# Fitting a helical minibinder to a NUDIX domain

The target was a NUDIX domain-containing protein from Parvibaculaceae. Its site was built largely from beta strands, with aromatic side chains alongside arginines and a helix bearing several glutamates.

Target sequence: MQDGGAADGPVPRRSARVILLDPAGRVLLLRFRLTRGGRPFEFWATPGGGVEPGEGDQDAALRELDEELGLAVPLTGPVHYFESTFEVDGRHWFGQDVFFSASCASDAPRFIGGTEPEERAALQEMRWWTVPALEKTADSVYPPDLARVVRRLTS

The binder had 66 residues and three helices, the second lying across the site.

Starting binder: MDLNLQEPIDAMSPEEVYAFVMFLRQIAKPRVKKWLKENGPNSSDEEYQEAKAEIQLEKLKEELAR

Backbone model:
């Protein structure tokens, strides 16, 4: 029988993500595309995903690197936070992203995208981005201050 | 104005679309589905999806209060 703990109120959505760098200081992003009402919505985001029940942030980030990229590397952090929300039918939904950093060879990641078909449905590609490209792009990138964070990590 | 879950994407800002897509990916996970089925009032319809989101939002509020 459910006792009323987490089910009694709003549930935070926490994810653990990784700012993954190659030897050239480029950061790996995944491109998502969702089409609704004939209009595309595209954005780039760091690898990562939701923290599962009973899981710590670092363990979630490690699990997601394996699931999305087939990658096992040490993490540093947390190094950044980003908060996002959406509202539909008067309901307010929260996301909280905690970021770790890590490094790998440029050819180490594999584009797996996740263990579940629903996770992969919006995924299009992975790509290494330079900091100048992040600063110049008109594309939506999450976190939006990623270029600043990468400059800090590589300074 | 009456909005429903089937129309939210068109009304959302880019940041909200990001949050929504990442939420949908999280609730697709088998361990999360199992947990929500055990703790949610209905695992297969709109109320189930809202219960999943509400459970996750409470954890975020607790962590933000630290």
């Amino acid at each position: 029988m459910q006792d009323g703990g987490a089910a009694d109120g709003p549930v935070p959505r926490r994810s653990a993500r990784v700012i993954l760098l190659d030897p050239a200081g480029r950061v790996l992003l995944l491109r998502f595309r969702l089409t609704r009402g004939g209009r595309p919505f595209e954005f780039w985001a760091t690898p990562g995903g939701g923290v599962e029940p009973g899981e710590g942030d670092q363990d979630a980030a490690l699990r997601e690197l394996d699931e999305e990229l087939g990658l096992a590397v040490p993490l540093t952090g947390p190094v950044h936070y980003f908060e996002s929300t959406f509202e539909v039918d008067g309901r307010h939904w929260f996301g909280q992203d905690v970021f770790f950093s890590a490094s790998c060879a440029s050819d180490a990641p594999r584009f797996i995208g996740g263990t579940e078909p629903e996770e992969r449905a919006a995924l299009q590609e992975m790509r290494w981005w330079t900091v100048p490209a992040l600063e110049k792009t008109a594309d939506s990138v999450y976190p939006p201050d990623l270029a600043r964070v990468v400059r800090r990590l590589t300074s | 104005m009456d909005l429903n879950l089937q129309e939210p994407i068109d009304a959302m800002s880019p940041e909200e679309v990001y949050a929504f897509v990442m939420f949908l990916r999280q609730i697709a996970k088998p361990r999360v589905k199992k947990w929500l089925k055990e703790n949610g009032p209905n695992s297969s319809d709109e109320e189930y999806q809202e219960a999943k989101a509400e459970i996750q939002l409470e954890k975020l509020k607790e962590e933000l209060a630290r």

Every statement about binding here reflects a prediction, and the structures, too, were computed rather than measured. Each round modified the best design so far and was compared with it.

## The central helix and its neighbor

Round 1 tried Glu16 to Thr with Arg25 to Gln, and predicted binding dropped. Glu16 had rested against the target's Phe86, while Arg25 had formed a salt bridge to target Glu68, touched Phe32 and hydrogen-bonded to the Glu119 backbone. The variant could not be placed reliably. Losing the salt bridge may have hurt, but neither replacement was tested alone.

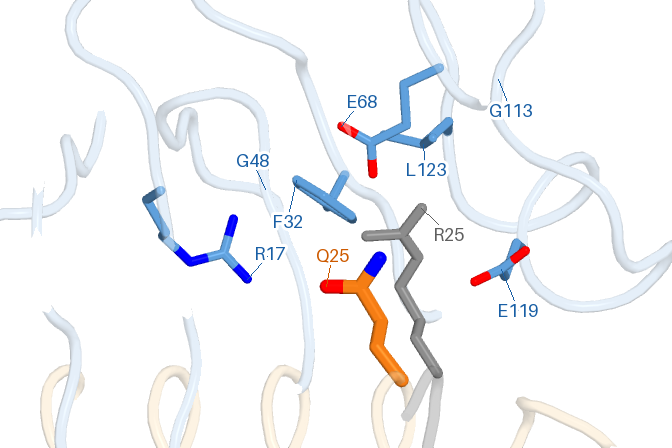
Arg25 to Gln, with the old side chain gray, the new one orange, and target residues including Phe32, Glu68 and Glu119 blue. Only one of the repeated predictions is pictured each time, with dashes for its possible hydrogen bonds; the text counts only contacts that most of the models share.

In round 2, Val17 to Phe with Leu60 to Trp seemingly lowered the modelled affinity. The original side chains had met the target's Phe41 and Phe94, respectively. Both replacements added bulk and may have crowded those contacts, though no dependable complex emerged to show it.

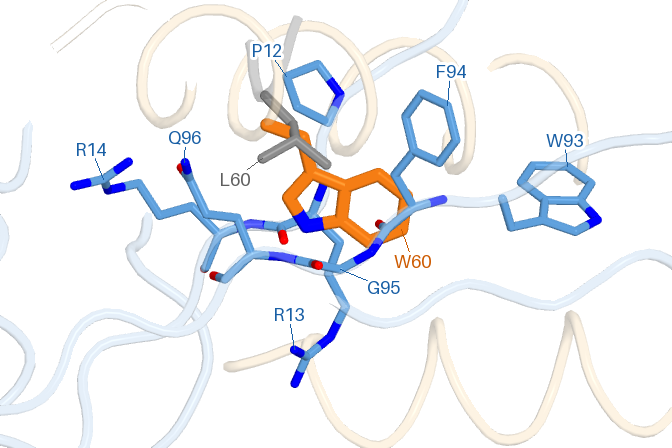
Leu60 to Trp, overlaid on the earlier pose, with target Arg13, Trp93 and Phe94.

With Leu57 to Val in round 3, predicted recognition of the target was poorer. Leu57, in the third helix, had only grazed the target's His92, and the variant's placement was uncertain. Valine favors helices less than leucine does, so the cost may have arisen within the binder.

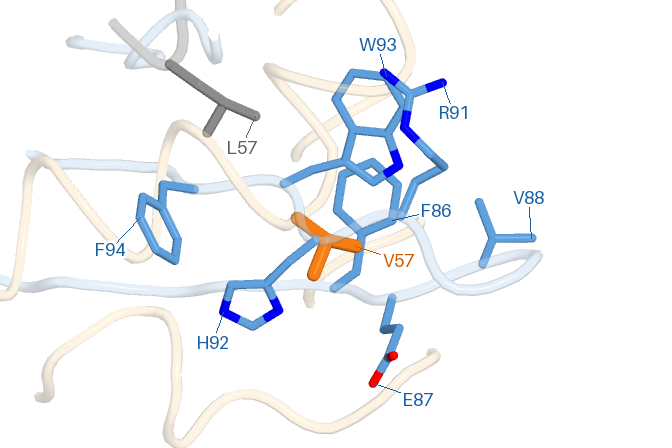
Leu57 to Val, overlaid on the earlier pose, with target Arg91, His92 and Trp93.

## The outskirts of the interface

Round 4 changed Asn39 to Thr, and the computed effect on binding was about neutral. Neither side chain, late in the second helix, kept contact with the target. The binder shifted and its Phe23 reached target Trp93, but the replacement was not retained.

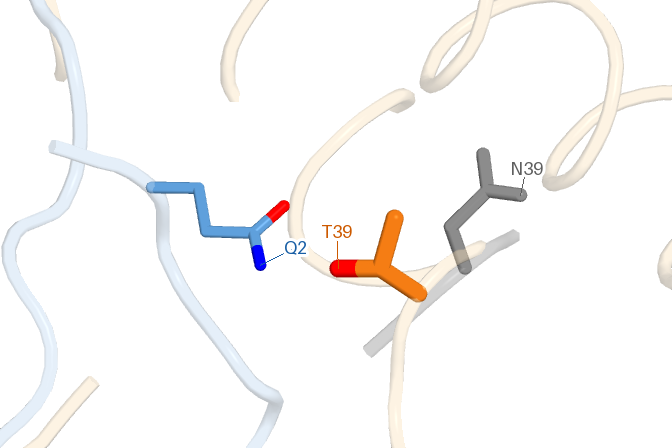
Asn39 to Thr, with target Gln2.

What Ser44 to Thr and Arg66 to Lys did in round 5 was strengthen predicted binding, and both were carried forward. Neither loop position engaged the target steadily, before or after. However, the binder settled differently, bringing Val21 against target Phe32 and Phe23 against target Trp93. That packing may have helped, although the Trp93 contact had appeared in round 4 without benefit.

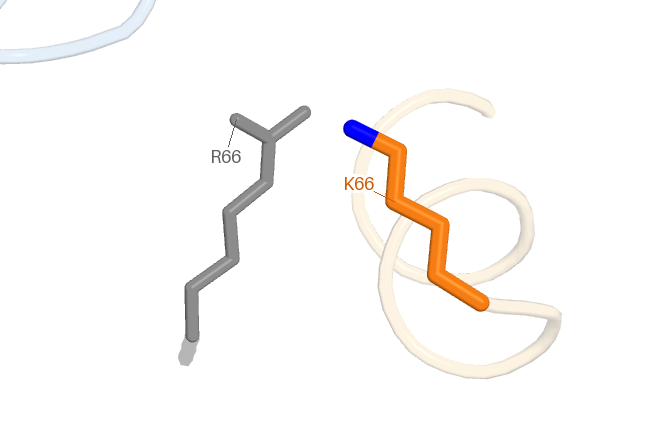
Arg66 to Lys, with the old binder overlaid on the new pose.

## The face toward the strands

Round 6 tried Tyr18 to Lys with Phe20 to Ser, and modelled binding fell sharply. Tyr18, on the central helix, had hydrogen-bonded to the target's Arg17 and Asp97 while nestling among Phe43, Ala45, Phe82 and Tyr142. Binder Phe20 had leaned on target Phe86. With both rings gone, no clear binding arrangement was found.

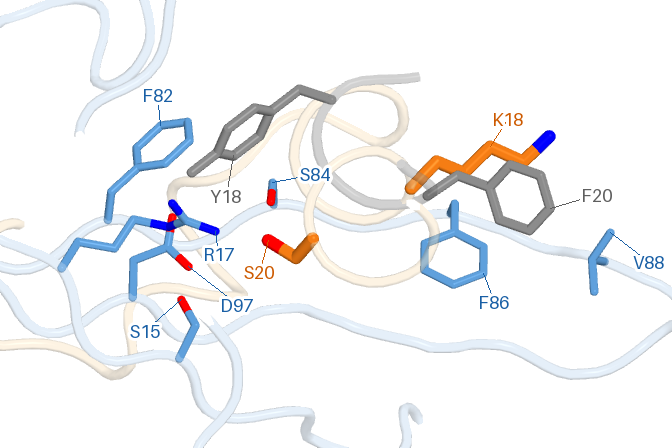
Tyr18 to Lys and Phe20 to Ser, overlaid on the earlier pose, with target Arg17, Phe82, Phe86 and Asp97.

In round 7, Gln6 to Asn with Glu16 to Lys gave a much lower predicted affinity. Gln6, in the first helix, had hydrogen-bonded to the backbone of target Thr35, and Glu16 had touched target Phe86. Either the shorter reach at 6 or the reversed charge at 16 could have been responsible, and the variant had no trustworthy placement.

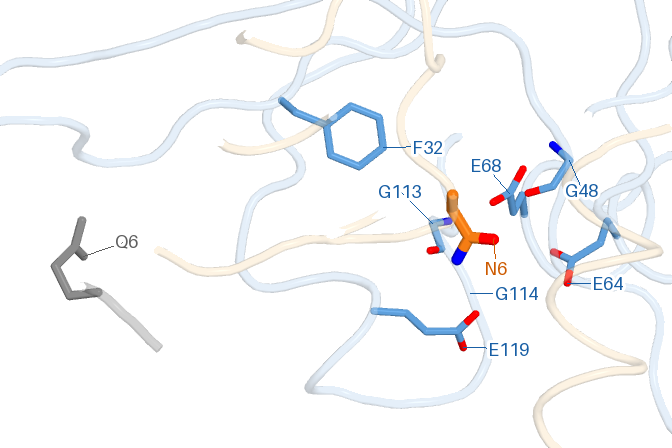
Gln6 to Asn, overlaid on the earlier pose, with target Phe32, Glu64, Glu68 and Glu119.

With Tyr18 to Ser alone in round 8, computed recognition was far poorer, and the binder's position became uncertain. Serine kept a hydroxyl but presumably could neither fill the aromatic pocket nor reach the target's Arg17 and Asp97. Losing this tyrosine might therefore have been enough to explain round 6.

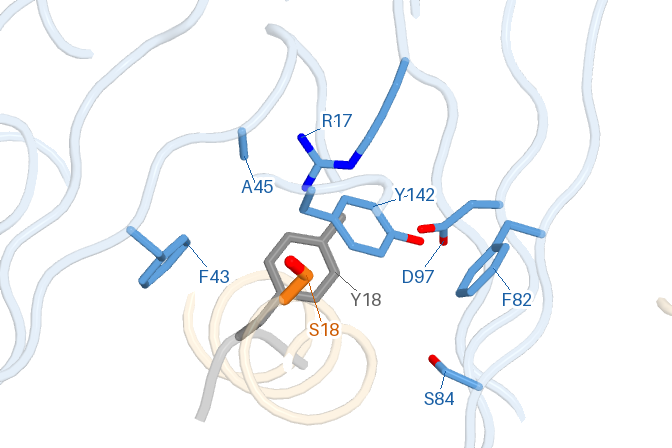
Tyr18 to Ser, with target Arg17, Phe43, Phe82, Asp97 and Tyr142.

Round 9 changed Glu15 to Leu, with an unfavorable effect on predicted binding. Leucine preserved the packing against the target's Phe82, Ser84 and Tyr142, and the backbone hydrogen bond to Tyr142. The binder shifted, though, with its Leu5 reaching target Arg36 and its Ala19 leaving target Ser84. Acidic residues often stabilize the beginning of a helix, a role leucine may have failed to fill.

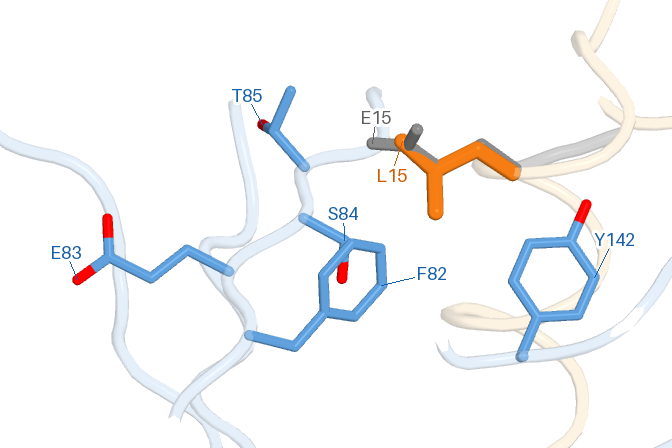
Glu15 to Leu, with target Phe82, Ser84 and Tyr142.

What Gln26 to Glu did in round 10 was weaken modelled binding. This central-helix position still touched the target's Gly50 and even gained a salt bridge to Arg13 as the binder moved. The contacts did not explain the loss, though stripping water from a charge can cost more than pairing it repays.

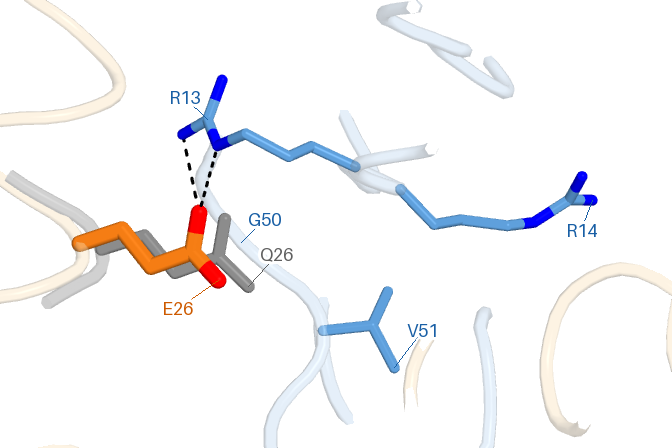
Gln26 to Glu, with target Arg13 and Gly50.

## The flanking helices and the aromatic center

Round 11 tried Tyr48 to Phe, and predicted binding rose greatly, so the replacement was kept. This removed a hydroxyl from a third-helix position that had no lasting target contact in either form. The binder repositioned: Phe20 and Val21 reached target Leu34, Lys33 paired with target Glu67, and Arg25 moved away from the like-charged target Arg17. Contacts with target Ala45 and Gly113 were lost. The benefit was probably indirect, perhaps through how the binder's helices packed.

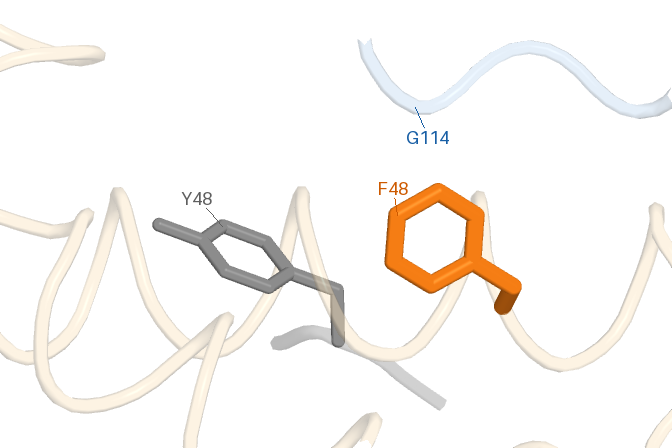
Tyr48 to Phe, with target Gly114 and the old binder overlaid on the new pose.

In round 12, Tyr18 to Ser with Phe20 to His left the expected affinity far below that of the best design so far. Tyr18 had still occupied its pocket, and Phe20 had touched the target's Leu34, Phe86 and Val88. No convincing complex emerged. Since serine at 18 had already been damaging alone, histidine's share was unknown.

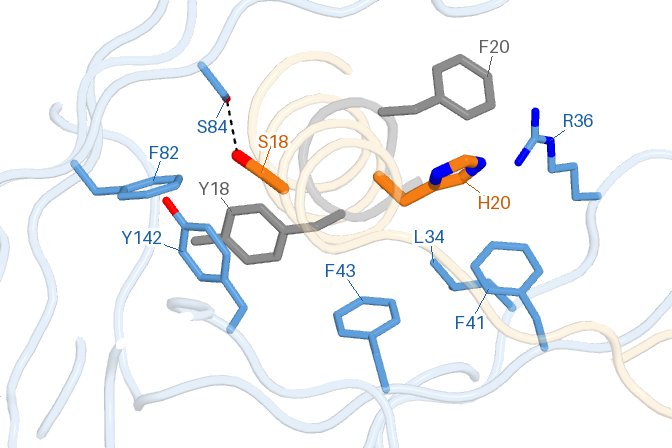
Tyr18 to Ser and Phe20 to His, with target Leu34, Phe43, Phe82 and Tyr142.

With Pro8 to Ile in round 13, predicted recognition improved, and the replacement was carried forward. Proline had made no steady contact, whereas isoleucine met the target's Val88. Binder Gln6, Asp10 and Met12 also gained hydrogen bonds to target Thr35, Gly37 and Arg36, respectively, while Phe20 and Val21 left target Leu34. The new hydrophobic contact and a first helix freed of proline's constraint may both have contributed.

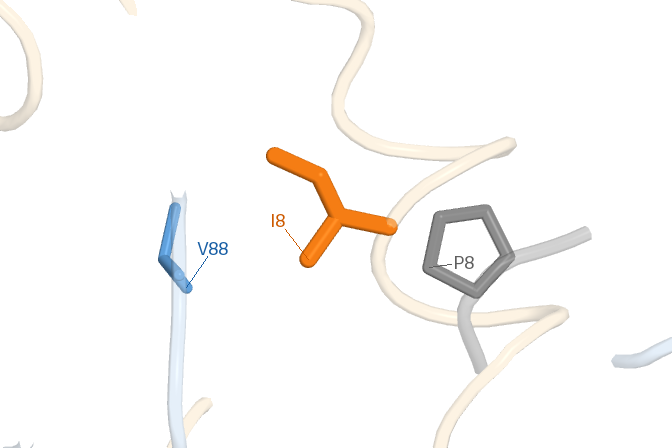
Pro8 to Ile, with target Val88.

## Along the central helix

Round 14 changed Phe20 to Ile, which was roughly neutral for computed binding and was not kept. Isoleucine held on to the target's Phe86 but lost Val88, suggesting that a hydrophobic side chain without a ring could serve here.

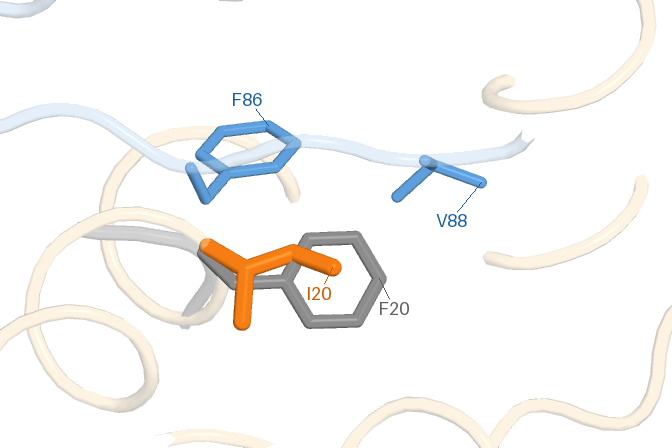
Phe20 to Ile, with target Phe86 and Val88.

What Val21 to Ala did in round 15 was weaken predicted binding. Alanine still touched the target's Phe43, but neighboring binder Met22 lost its contact with target Arg17. A lone methyl group probably filled the space less well.

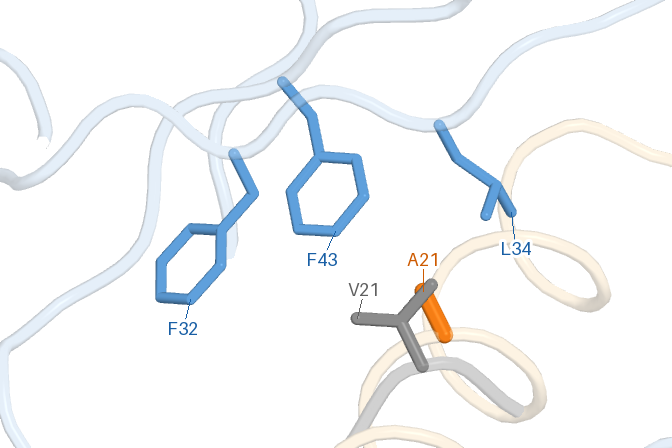
Val21 to Ala, with target Phe32, Leu34 and Phe43.

Round 16 tried Phe23 to Pro with Leu64 to Met, and modelled binding dropped steeply. Phe23 had lain against the target's Arg13, Phe86 and Trp93. Leu64, in the binder's third helix, had touched target Asp89 and made a backbone hydrogen bond to Arg91. The variant could not be positioned with confidence. Proline in the central helix was the likelier cause, as it interrupts helical hydrogen bonding, but it was not tested alone.

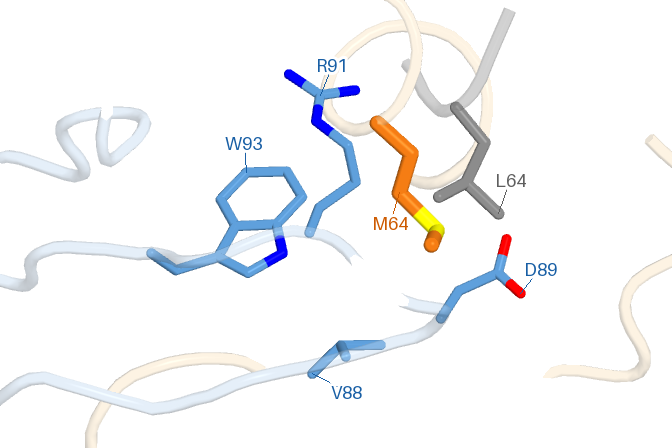
Leu64 to Met, with target Val88, Asp89, Arg91 and Trp93.

In round 17, Phe23 to Leu left the predicted affinity about the same and was not adopted. Leucine maintained the contacts with target Arg13, Phe86 and Trp93, so helix-friendly hydrophobic bulk appeared sufficient.

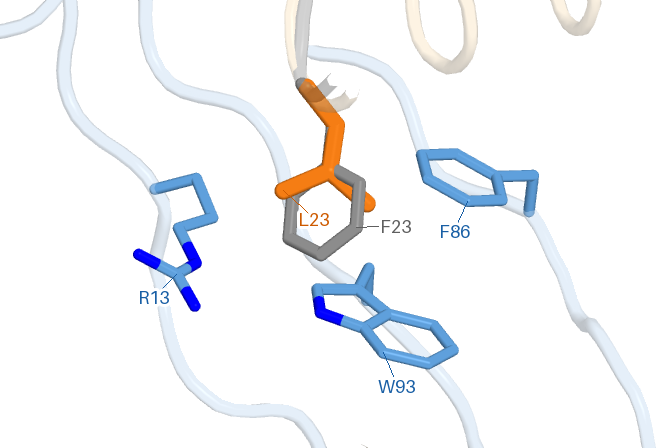
Phe23 to Leu, with target Arg13, Phe86 and Trp93.

With Glu15 to Asp in round 18, computed recognition roughly equaled that of the best design so far, and glutamate stayed. Aspartate lost the target's Phe82 but kept the contacts with Tyr142 and added a hydrogen bond to it. Alongside the leucine result, this suggested that acidity mattered more here than packing area.

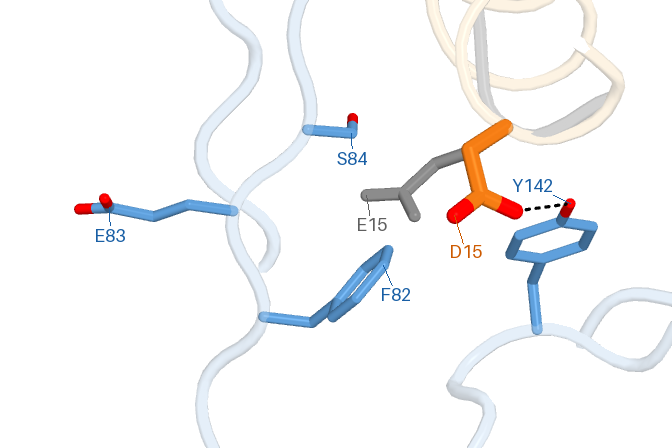
Glu15 to Asp, with target Phe82 and Tyr142.

## The whole interface

The best design overall combined Pro8 to Ile, Ser44 to Thr, Tyr48 to Phe and Arg66 to Lys. Its interface was modelled with confidence, and its predicted binding was far better than the starting design's.

Final binder: MDLNLQEIIDAMSPEEVYAFVMFLRQIAKPRVKKWLKENGPNSTDEEFQEAKAEIQLEKLKEELAK

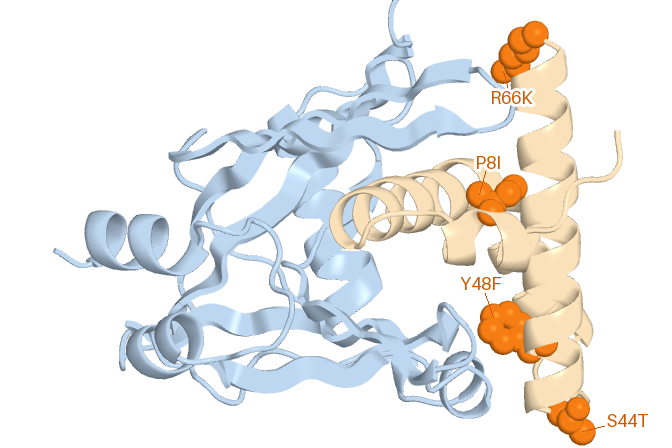
The final complex, with the target pale blue, the binder pale orange and the side chains that differ from the start as orange spheres.

The predictions favored a central helix anchored by Tyr18, its ring among the target's Phe43, Phe82 and Tyr142 and its hydroxyl reaching Asp97. Around it, they favored an acidic residue at binder position 15, valine over alanine at 21 and glutamine over glutamate at 26, while large aliphatic side chains served about as well as rings at 20 and 23. Binder Arg25, Lys29 and Lys33 complemented the target's patch of Glu64, Glu67 and Glu68, though none was tested alone.

Beyond that helix, the predictions favored isoleucine at binder position 8, phenylalanine at 48, and Thr44 with Lys66 as a pair. They argued most clearly against giving up Tyr18 and, from paired replacements only, cautioned against proline at 23, extra bulk at 17 and 60, and altered charges at 16 and 25.